# Minibinder swaps against a Desulfovibrionaceae cofactor biosynthesis protein

The target is a dinitrogenase iron-molybdenum cofactor biosynthesis domain-containing protein from Desulfovibrionaceae. Its binding site is mostly loops, and the binder is a helical protein of 64 residues. All structures and binding changes here are computed, and none is confirmed by measurement.

Target sequence: MPPKPHHPFPTPPCRVCLACHGPRLATLLETATIFRCFALAPDGVAALASWTMPPGGLIALADLLTAADVGHLVCGGATCCCLAPFARRGIAVAAWISGDVADVLPAIAHNRLDALLAPGARPGRIASGPGRPGRPGRRDNLTELLRHE

Starting binder: SNKEFARQFKQILELIKKPSPDTKEIYEKLKKLIEKNPKGDPKLISKIKEYLQYFKGWVKYDNQ

Co-folded model of the target and the binder:
């Protein structure tokens, strides 16, 4: 049976938002100053809308991305709290990426974004899917239900 | 106080916004902040610990 993995990295064709500071990805998502959206297709890249941090913060940004049919966010360092608004809206986040926009866009187009993982982001510690990697000893399904009781 | 803990964290975030942030300075400031607040807000402590791992990686990389 074919697998159903959805890698958090965007794969063309896609609409992706880059969380930036100037010409590069911001060091942290929460310090980004401009959010630049792009449509990546086999025949090229087209710039779409861009925004500064909206008054409602990352929650409002996630709503803007949803309204623009942008399914991916690419950013630098991000904590679980920062990622939650995007996860709730089905926006996949490729976090812990470092580089200039000019390098990030080709890396996405050629499925090489993993080459831009920041030195502090080991493969087992990147934000992939819902939840944190590398939490040993957690009982994910039953234990979570029982903790709330 | 947790108000002061959060304020000092926000000051460190301003250093991160610089165009070429000093990753060693940021790492040491975050480490010191957590050491001074062992009973601080657990959510903020957890957040700072996530960032410490990231900046520790950059400090190692920059030293090569």
């Amino acid at each position: 049976m074919p697998p159903k993995p959805h890698h958090p990295f965007p794969t063309p064709p896609c609409r992706v938002c880059l969380a930036c500071h100037g010409p590069r990805l911001a060091t942290l998502l929460e310090t980004a100053t401009i959010f630049r959206c792009f449509a990546l297709a086999p025949d090229g890249v087209a710039a779409l809308a861009s925004w500064t941090m909206p008054p409602g913060g990352l929650i409002a940004l996630a709503d803007l991305l949803t309204a623009a049919d942008v399914g991916h966010l690419v950013c630098g360092g991000a904590t679980c709290c920062c990622l939650a608004p995007f996860a709730r809206r089905g926006i996949a986040v490729a976090a812990w990426i470092s580089g200039d926009v000019a390098d990030v866009l080709p890396a996405i187009a050629h499925n090489r974004l993993d080459a831009l993982l920041a030195p502090g982001a080991r493969p087992g510690r990147i934000a992939s899917g819902p939840g944190r990697p590398g939490r040993p000893g957690r009982r994910d399904n039953l234990t979570e239900l029982l903790r709330h009781e | 106080s947790n108000k002061e803990f959060a304020r000092q964290f926000k000051q460190i975030l301003e250093l991160i916004k610089k165009p070429s942030p000093d990753t060693k300075e940021i790492y040491e400031k975050l480490k010191k902040l957590i050491e001074k607040n062992p009973k601080g807000d657990p959510k903020l402590i957890s957040k700072i610990k996530e960032y410490l791992q990231y900046f520790k990686g950059w400090v190692k990389y920059d030293n090569q």

Each variant is built on and compared with the current lead, initially the starting binder.

## Helices 1 and 3 around target Glu30 and Thr79

Variant 1 combines L13G and K47N. Leu13, in helix 1, rests against target Glu30, while Lys47, in helix 3, forms a salt bridge with Glu30 and touches Thr79. Predicted direction of binding: sharply downward. No reliable pose emerges, and both swaps are dropped. Glycine may loosen the helix and asparagine lacks the charge, but their effects cannot be separated here.

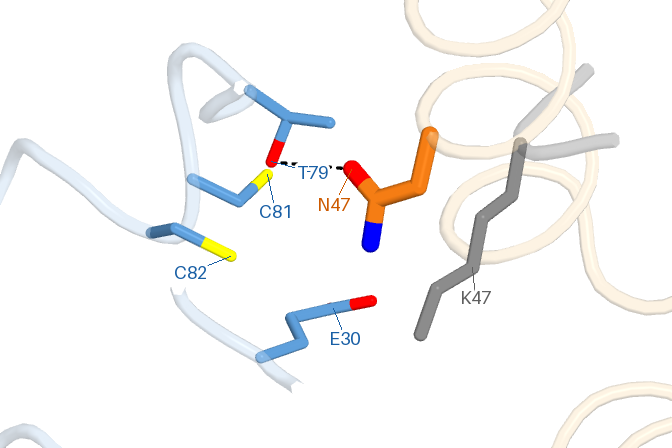
K47N near target Glu30 and Thr79, with the old side chain gray, the new one orange and target residues blue. In every panel, a dashed line is a polar contact in that particular model; the text follows the consensus of the predictions, so the two can differ.

Variant 2 is S46Y, at a helix 3 serine with no lasting target contact. In this model, the swap appears to leave the binder better at binding, and it becomes the current lead. Tyr46 has no lasting contact either, so the gain seems indirect. The binder repositions, bringing its Tyr54 and Trp58 against target Thr27, with a hydrogen bond from Tyr54 to that residue's backbone.

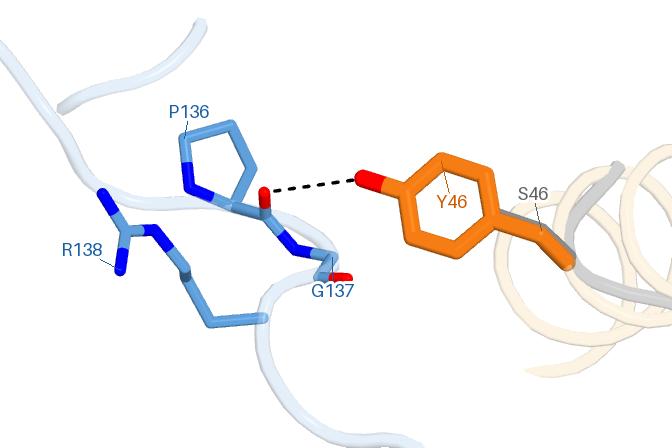
S46Y near target Pro136, Gly137 and Arg138, with the old binder overlaid on the new pose.

Variant 3, E50S, replaces a helix 3 glutamate that lies against target Thr79 and pairs with Arg125. Binding-wise, the variant is predicted to be badly impaired. Ser50 only grazes Thr79, and the binder moves, taking its Trp58 off target Thr27. Serine is probably too small to support this part of the interface.

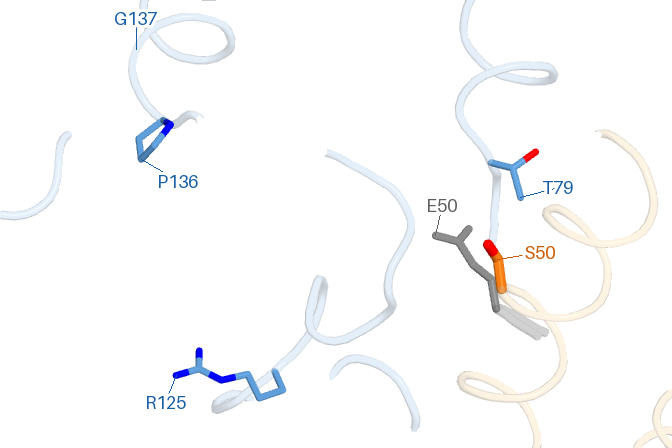
E50S with target Thr79 and Arg125.

## Along helix 3

Variant 4, Q53K, changes a glutamine that brushes target Gly120 and Arg122. Think of it as a predicted downgrade to binding. The pose shifts, and Lys53 brushes only Gly120. A positive charge near Arg122 may be unwelcome, though such faint contacts say little.

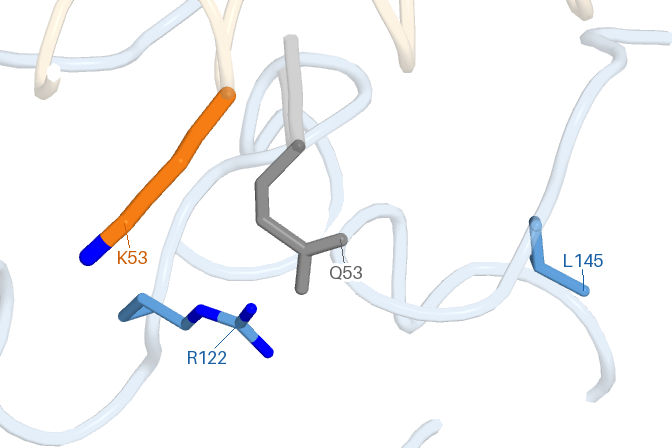
Q53K near target Arg122 and Leu145.

Variant 5, K49R, alters a lysine that has no regular contact with the target. The computed direction of binding is essentially flat, so Lys49 stays. Arginine keeps the charge and likewise finds no partner, which probably explains the indifference.

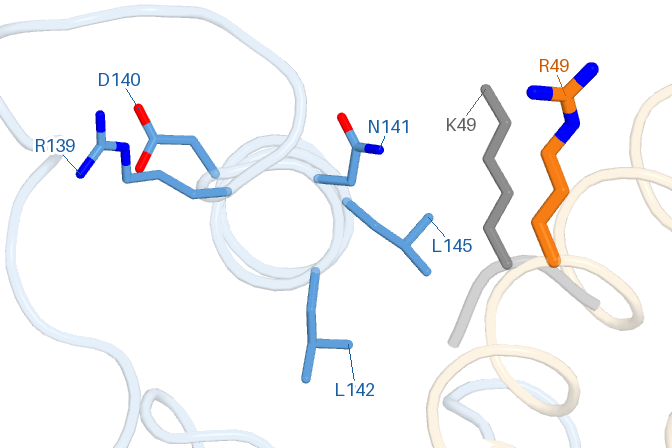
K49R near target Asp140, Leu142 and Leu145.

Variant 6 is Y51W. Tyr51 sits against target Leu28, Glu30 and Thr79 and hydrogen-bonds to Glu30. In this model, the swap appears to leave the binder much worse at binding. There is no trustworthy pose to inspect. Tryptophan is bulkier and lacks the hydroxyl, so it plausibly spoils both the fit and the hydrogen bond.

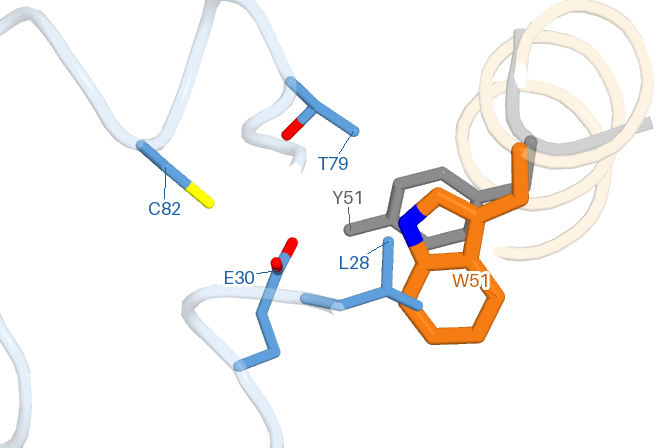
Y51W among target Leu28, Glu30 and Thr79.

Variant 7, E50V, returns to the glutamate that touches target Thr79 and bridges to Arg125. Binding-wise, this variant is modelled as improved, and it takes over as the current lead. Val50 nestles against target Thr79, Trp96 and Leu146. In the adjusted pose, binder Tyr46 reaches target Leu145 and Leu146 and hydrogen-bonds to the Leu145 backbone. Serine and valine both give up the salt bridge, so the difference is probably that valine supplies nonpolar bulk for these hydrophobic neighbours.

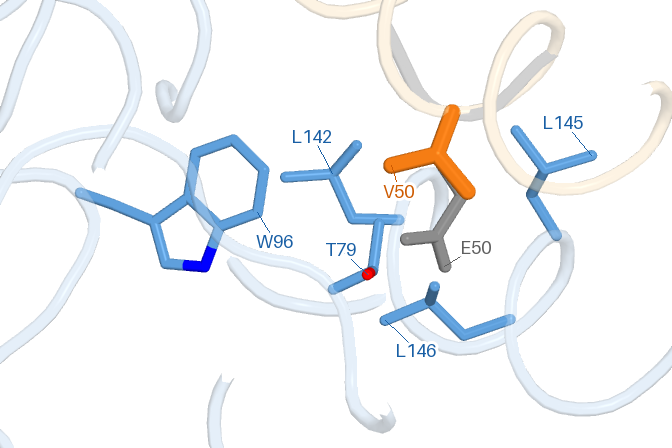
E50V with target Thr79, Trp96 and Leu146, with the old binder overlaid on the new pose.

Variant 8, G57D, adds a side chain where glycine skims target Pro119 and Gly120. Think of it as a major downgrade to predicted binding. Asp57 presses against Gly120, but more contact need not be favorable. The likely problem is a charged group crowded against the target loop with no compensating partner.

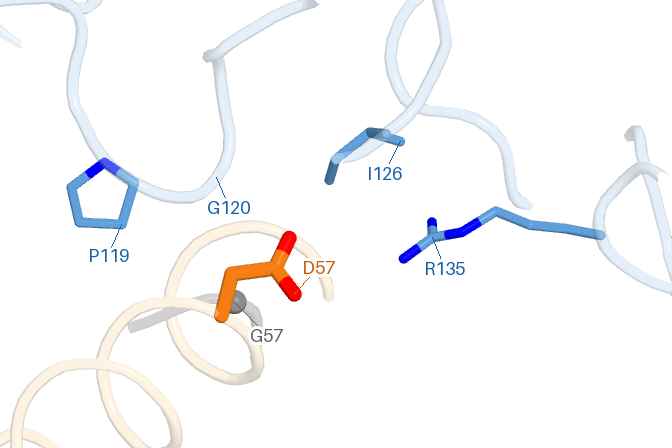
G57D beside target Pro119 and Gly120.

## Helices 2 and 3 around target Arg24 and Thr27

Variant 9 pairs D22E with K29Y in helix 2, where neither original residue holds a consistent target contact. Predicted direction of binding: strongly upward. Both swaps enter the current lead.

Glu22 lies along target Arg24 and Thr27, with a salt bridge to the former and a backbone hydrogen bond involving the latter. Tyr29 covers target Leu28, Glu30 and Thr31 and hydrogen-bonds to Glu30. As the pose changes, binder Glu25 also engages target His21, Arg24 and Thr27, while binder Leu13 and Ile16 give up contacts. Recruiting helix 2 probably explains the gain, though neither swap can be credited alone.

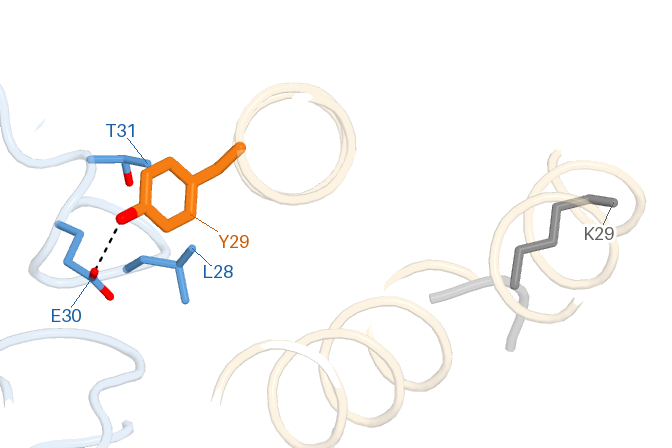
K29Y with target Leu28, Glu30 and Thr31, with the old binder overlaid on the new pose.

Variant 10, W58N, replaces a helix 3 tryptophan spanning target Thr27, Ser98 and Pro119. In this model, the swap appears to leave the binder far worse at binding. Asn58 only skims target Ala118, Pro119 and Gly120. The binder shifts, and its Glu22 loses its links to target Arg24 and Thr27. The broad ring presumably braces the binder across these loops as a small amide cannot.

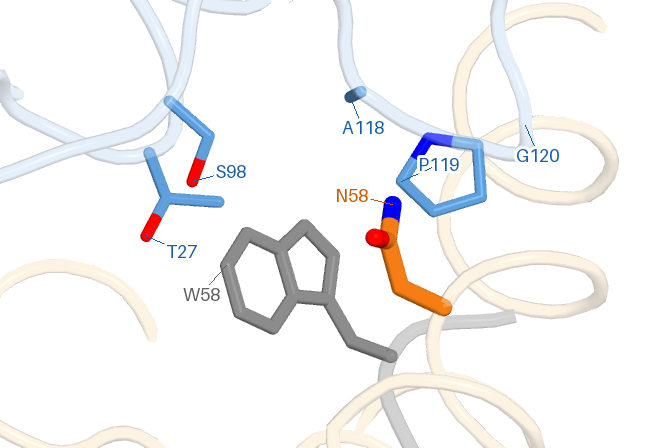
W58N with target Thr27, Ser98 and Pro119.

Variant 11, P21W, changes a helix 2 proline in glancing contact with target Arg24. Binding-wise, the variant is predicted to be impaired. Trp21 reaches target Thr27, but the pose moves and neighbouring binder Glu22 loses its salt bridge and hydrogen bond. The new ring contact apparently does not repay that loss.

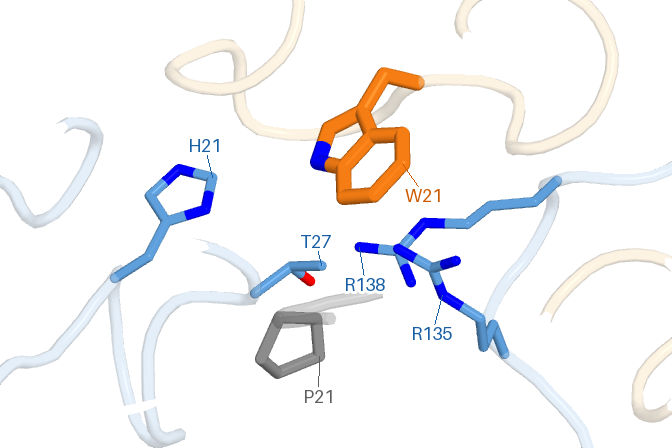
P21W near target His21 and Thr27, with the old binder overlaid on the new pose.

## The helix 3 face and its helix 2 neighbours

Variant 12 combines K43F and Y46W. Lys43 grazes target Cys81, and Tyr46 leans on Thr79 and Leu146. Think of the pair as a large downgrade in computed binding. Phe43 meets target Cys81 and Pro133, while Trp46 keeps Thr79 but loses Leu146. Binder Glu22 again comes away from target Arg24. The added bulk may push the binder out of position, but either swap could be responsible.

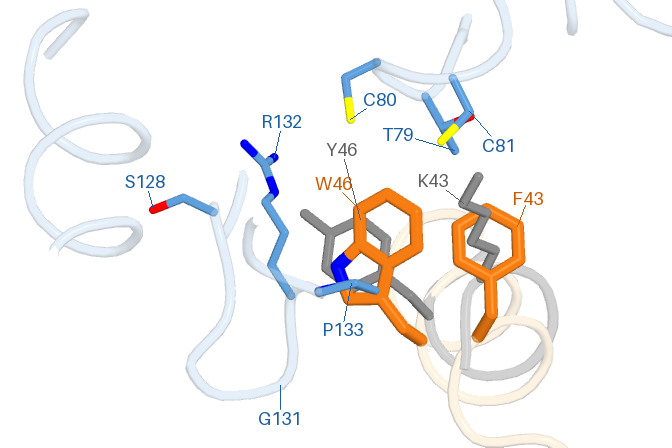
K43F and Y46W near target Thr79, Cys81 and Pro133.

Variant 13 combines I26L in helix 2 with Y61M in helix 3. Ile26 touches target Thr27, and Tyr61 touches Pro119. Predicted direction of binding: little movement either way, so neither swap is kept. Leu26 retains Thr27 and adds target Leu28, while Met61 still meets Pro119. Both positions seem to accept another hydrophobic side chain, although opposing effects could be cancelling.

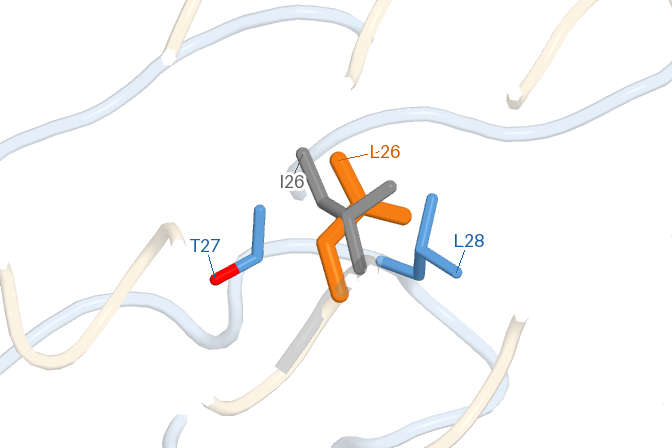
I26L with target Thr27 and Leu28.

Variant 14 is K47N on its own. Lys47 still contacts target Thr79 and forms its salt bridge with Glu30. In this model, the swap appears to leave the binder much worse at binding. Asn47 keeps only Thr79, and the displaced binder loses the Glu22 links to target Arg24 and Thr27. Lysine's reach and charge probably hold the pose in place. This swap could have been enough to sink variant 1, though L13G remains untested alone.

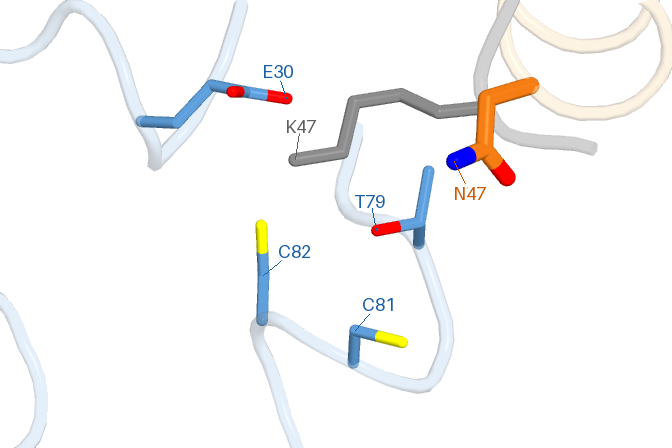
K47N with target Glu30 and Thr79.

Variant 15 is Q53M, at a glutamine that now just brushes target Leu142. Binding-wise, the variant is expected to be about unchanged, and Gln53 stays. Met53 makes no persistent contact. A neutral replacement being tolerated fits the idea that charge was the trouble with lysine here, though the pose has since changed.

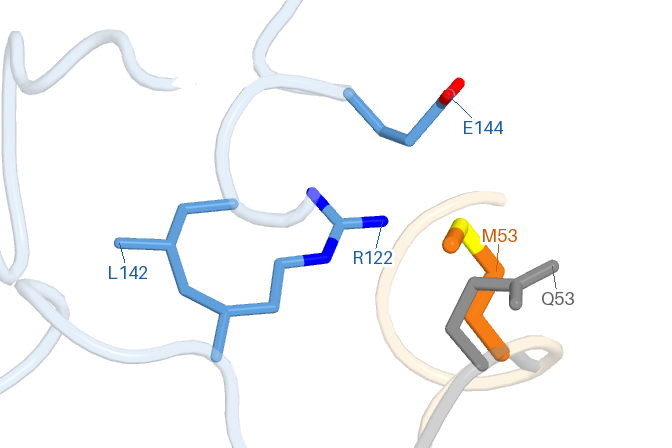
Q53M near target Arg122 and Leu142.

Variant 16 is Y54A. Tyr54 contacts target Thr27, Leu28, Gly77, Trp96 and Ala118 and hydrogen-bonds to the Thr27 backbone. Think of the swap as a severe downgrade to predicted binding. Ala54 reaches only Trp96, the pose shifts, and binder Glu22 disengages from target Arg24 and Thr27. A methyl group presumably leaves a gap where the ring tied several loops together.

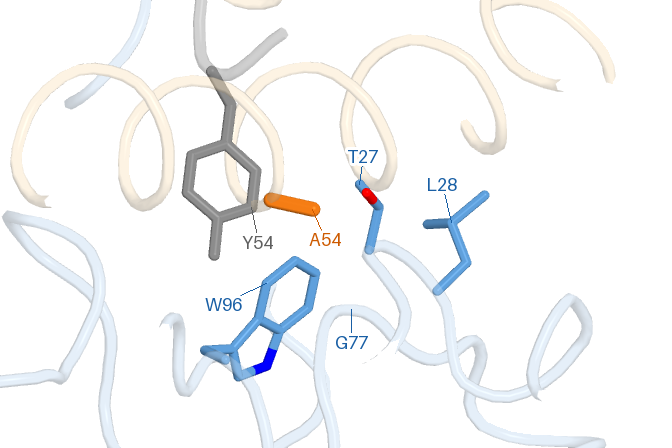
Y54A with target Thr27, Leu28, Gly77 and Trp96, with the old binder overlaid on the new pose.

## The whole interface

The best design is variant 9, carrying D22E, K29Y, S46Y and E50V. It has a confidently modelled interface and is predicted to bind far better than the starting binder.

Final binder: SNKEFARQFKQILELIKKPSPETKEIYEYLKKLIEKNPKGDPKLIYKIKVYLQYFKGWVKYDNQ

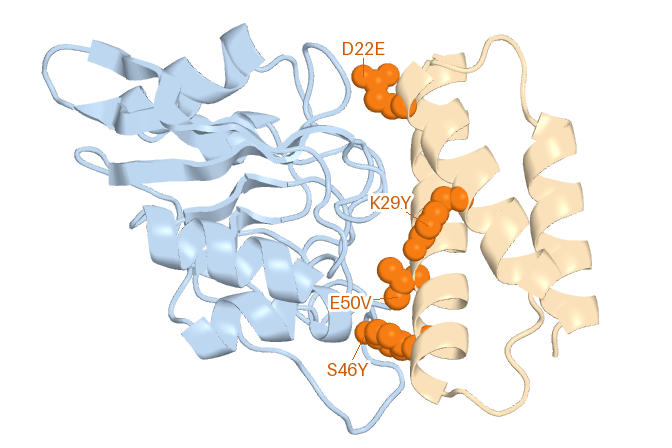
The final complex, with the target pale blue, the binder pale orange and side chains that differ from the start as orange spheres.

The predictions favor an aromatic face on binder helix 3. Tyr51 and Tyr54 combine ring contacts with hydrogen bonds to target Glu30 and the Thr27 backbone, respectively, and Trp58 spans target Thr27, Ser98 and Pro119. Beside them, position 47 favors a long, positive side chain for target Glu30, and position 50 a compact hydrophobic one against target Thr79 and Trp96. Tyrosine is favored over serine at 46, possibly through its effect on the pose.

On helix 2, the favored arrangement has binder Glu22 and Glu25 facing target Arg24, with binder Tyr29 over target Leu28 to Thr31. Binder positions 26, 49 and 61 appear to tolerate the replacements tried.

The predictions argue against shrinking Lys47, Tyr54 or Trp58, and against serine at 50, lysine at 53 or aspartate in place of Gly57. They also disfavor tryptophan at 21 or 51, and larger rings at 43 and 46 together. An added contact is a poor trade when it comes with the loss of the salt bridge between binder Glu22 and target Arg24.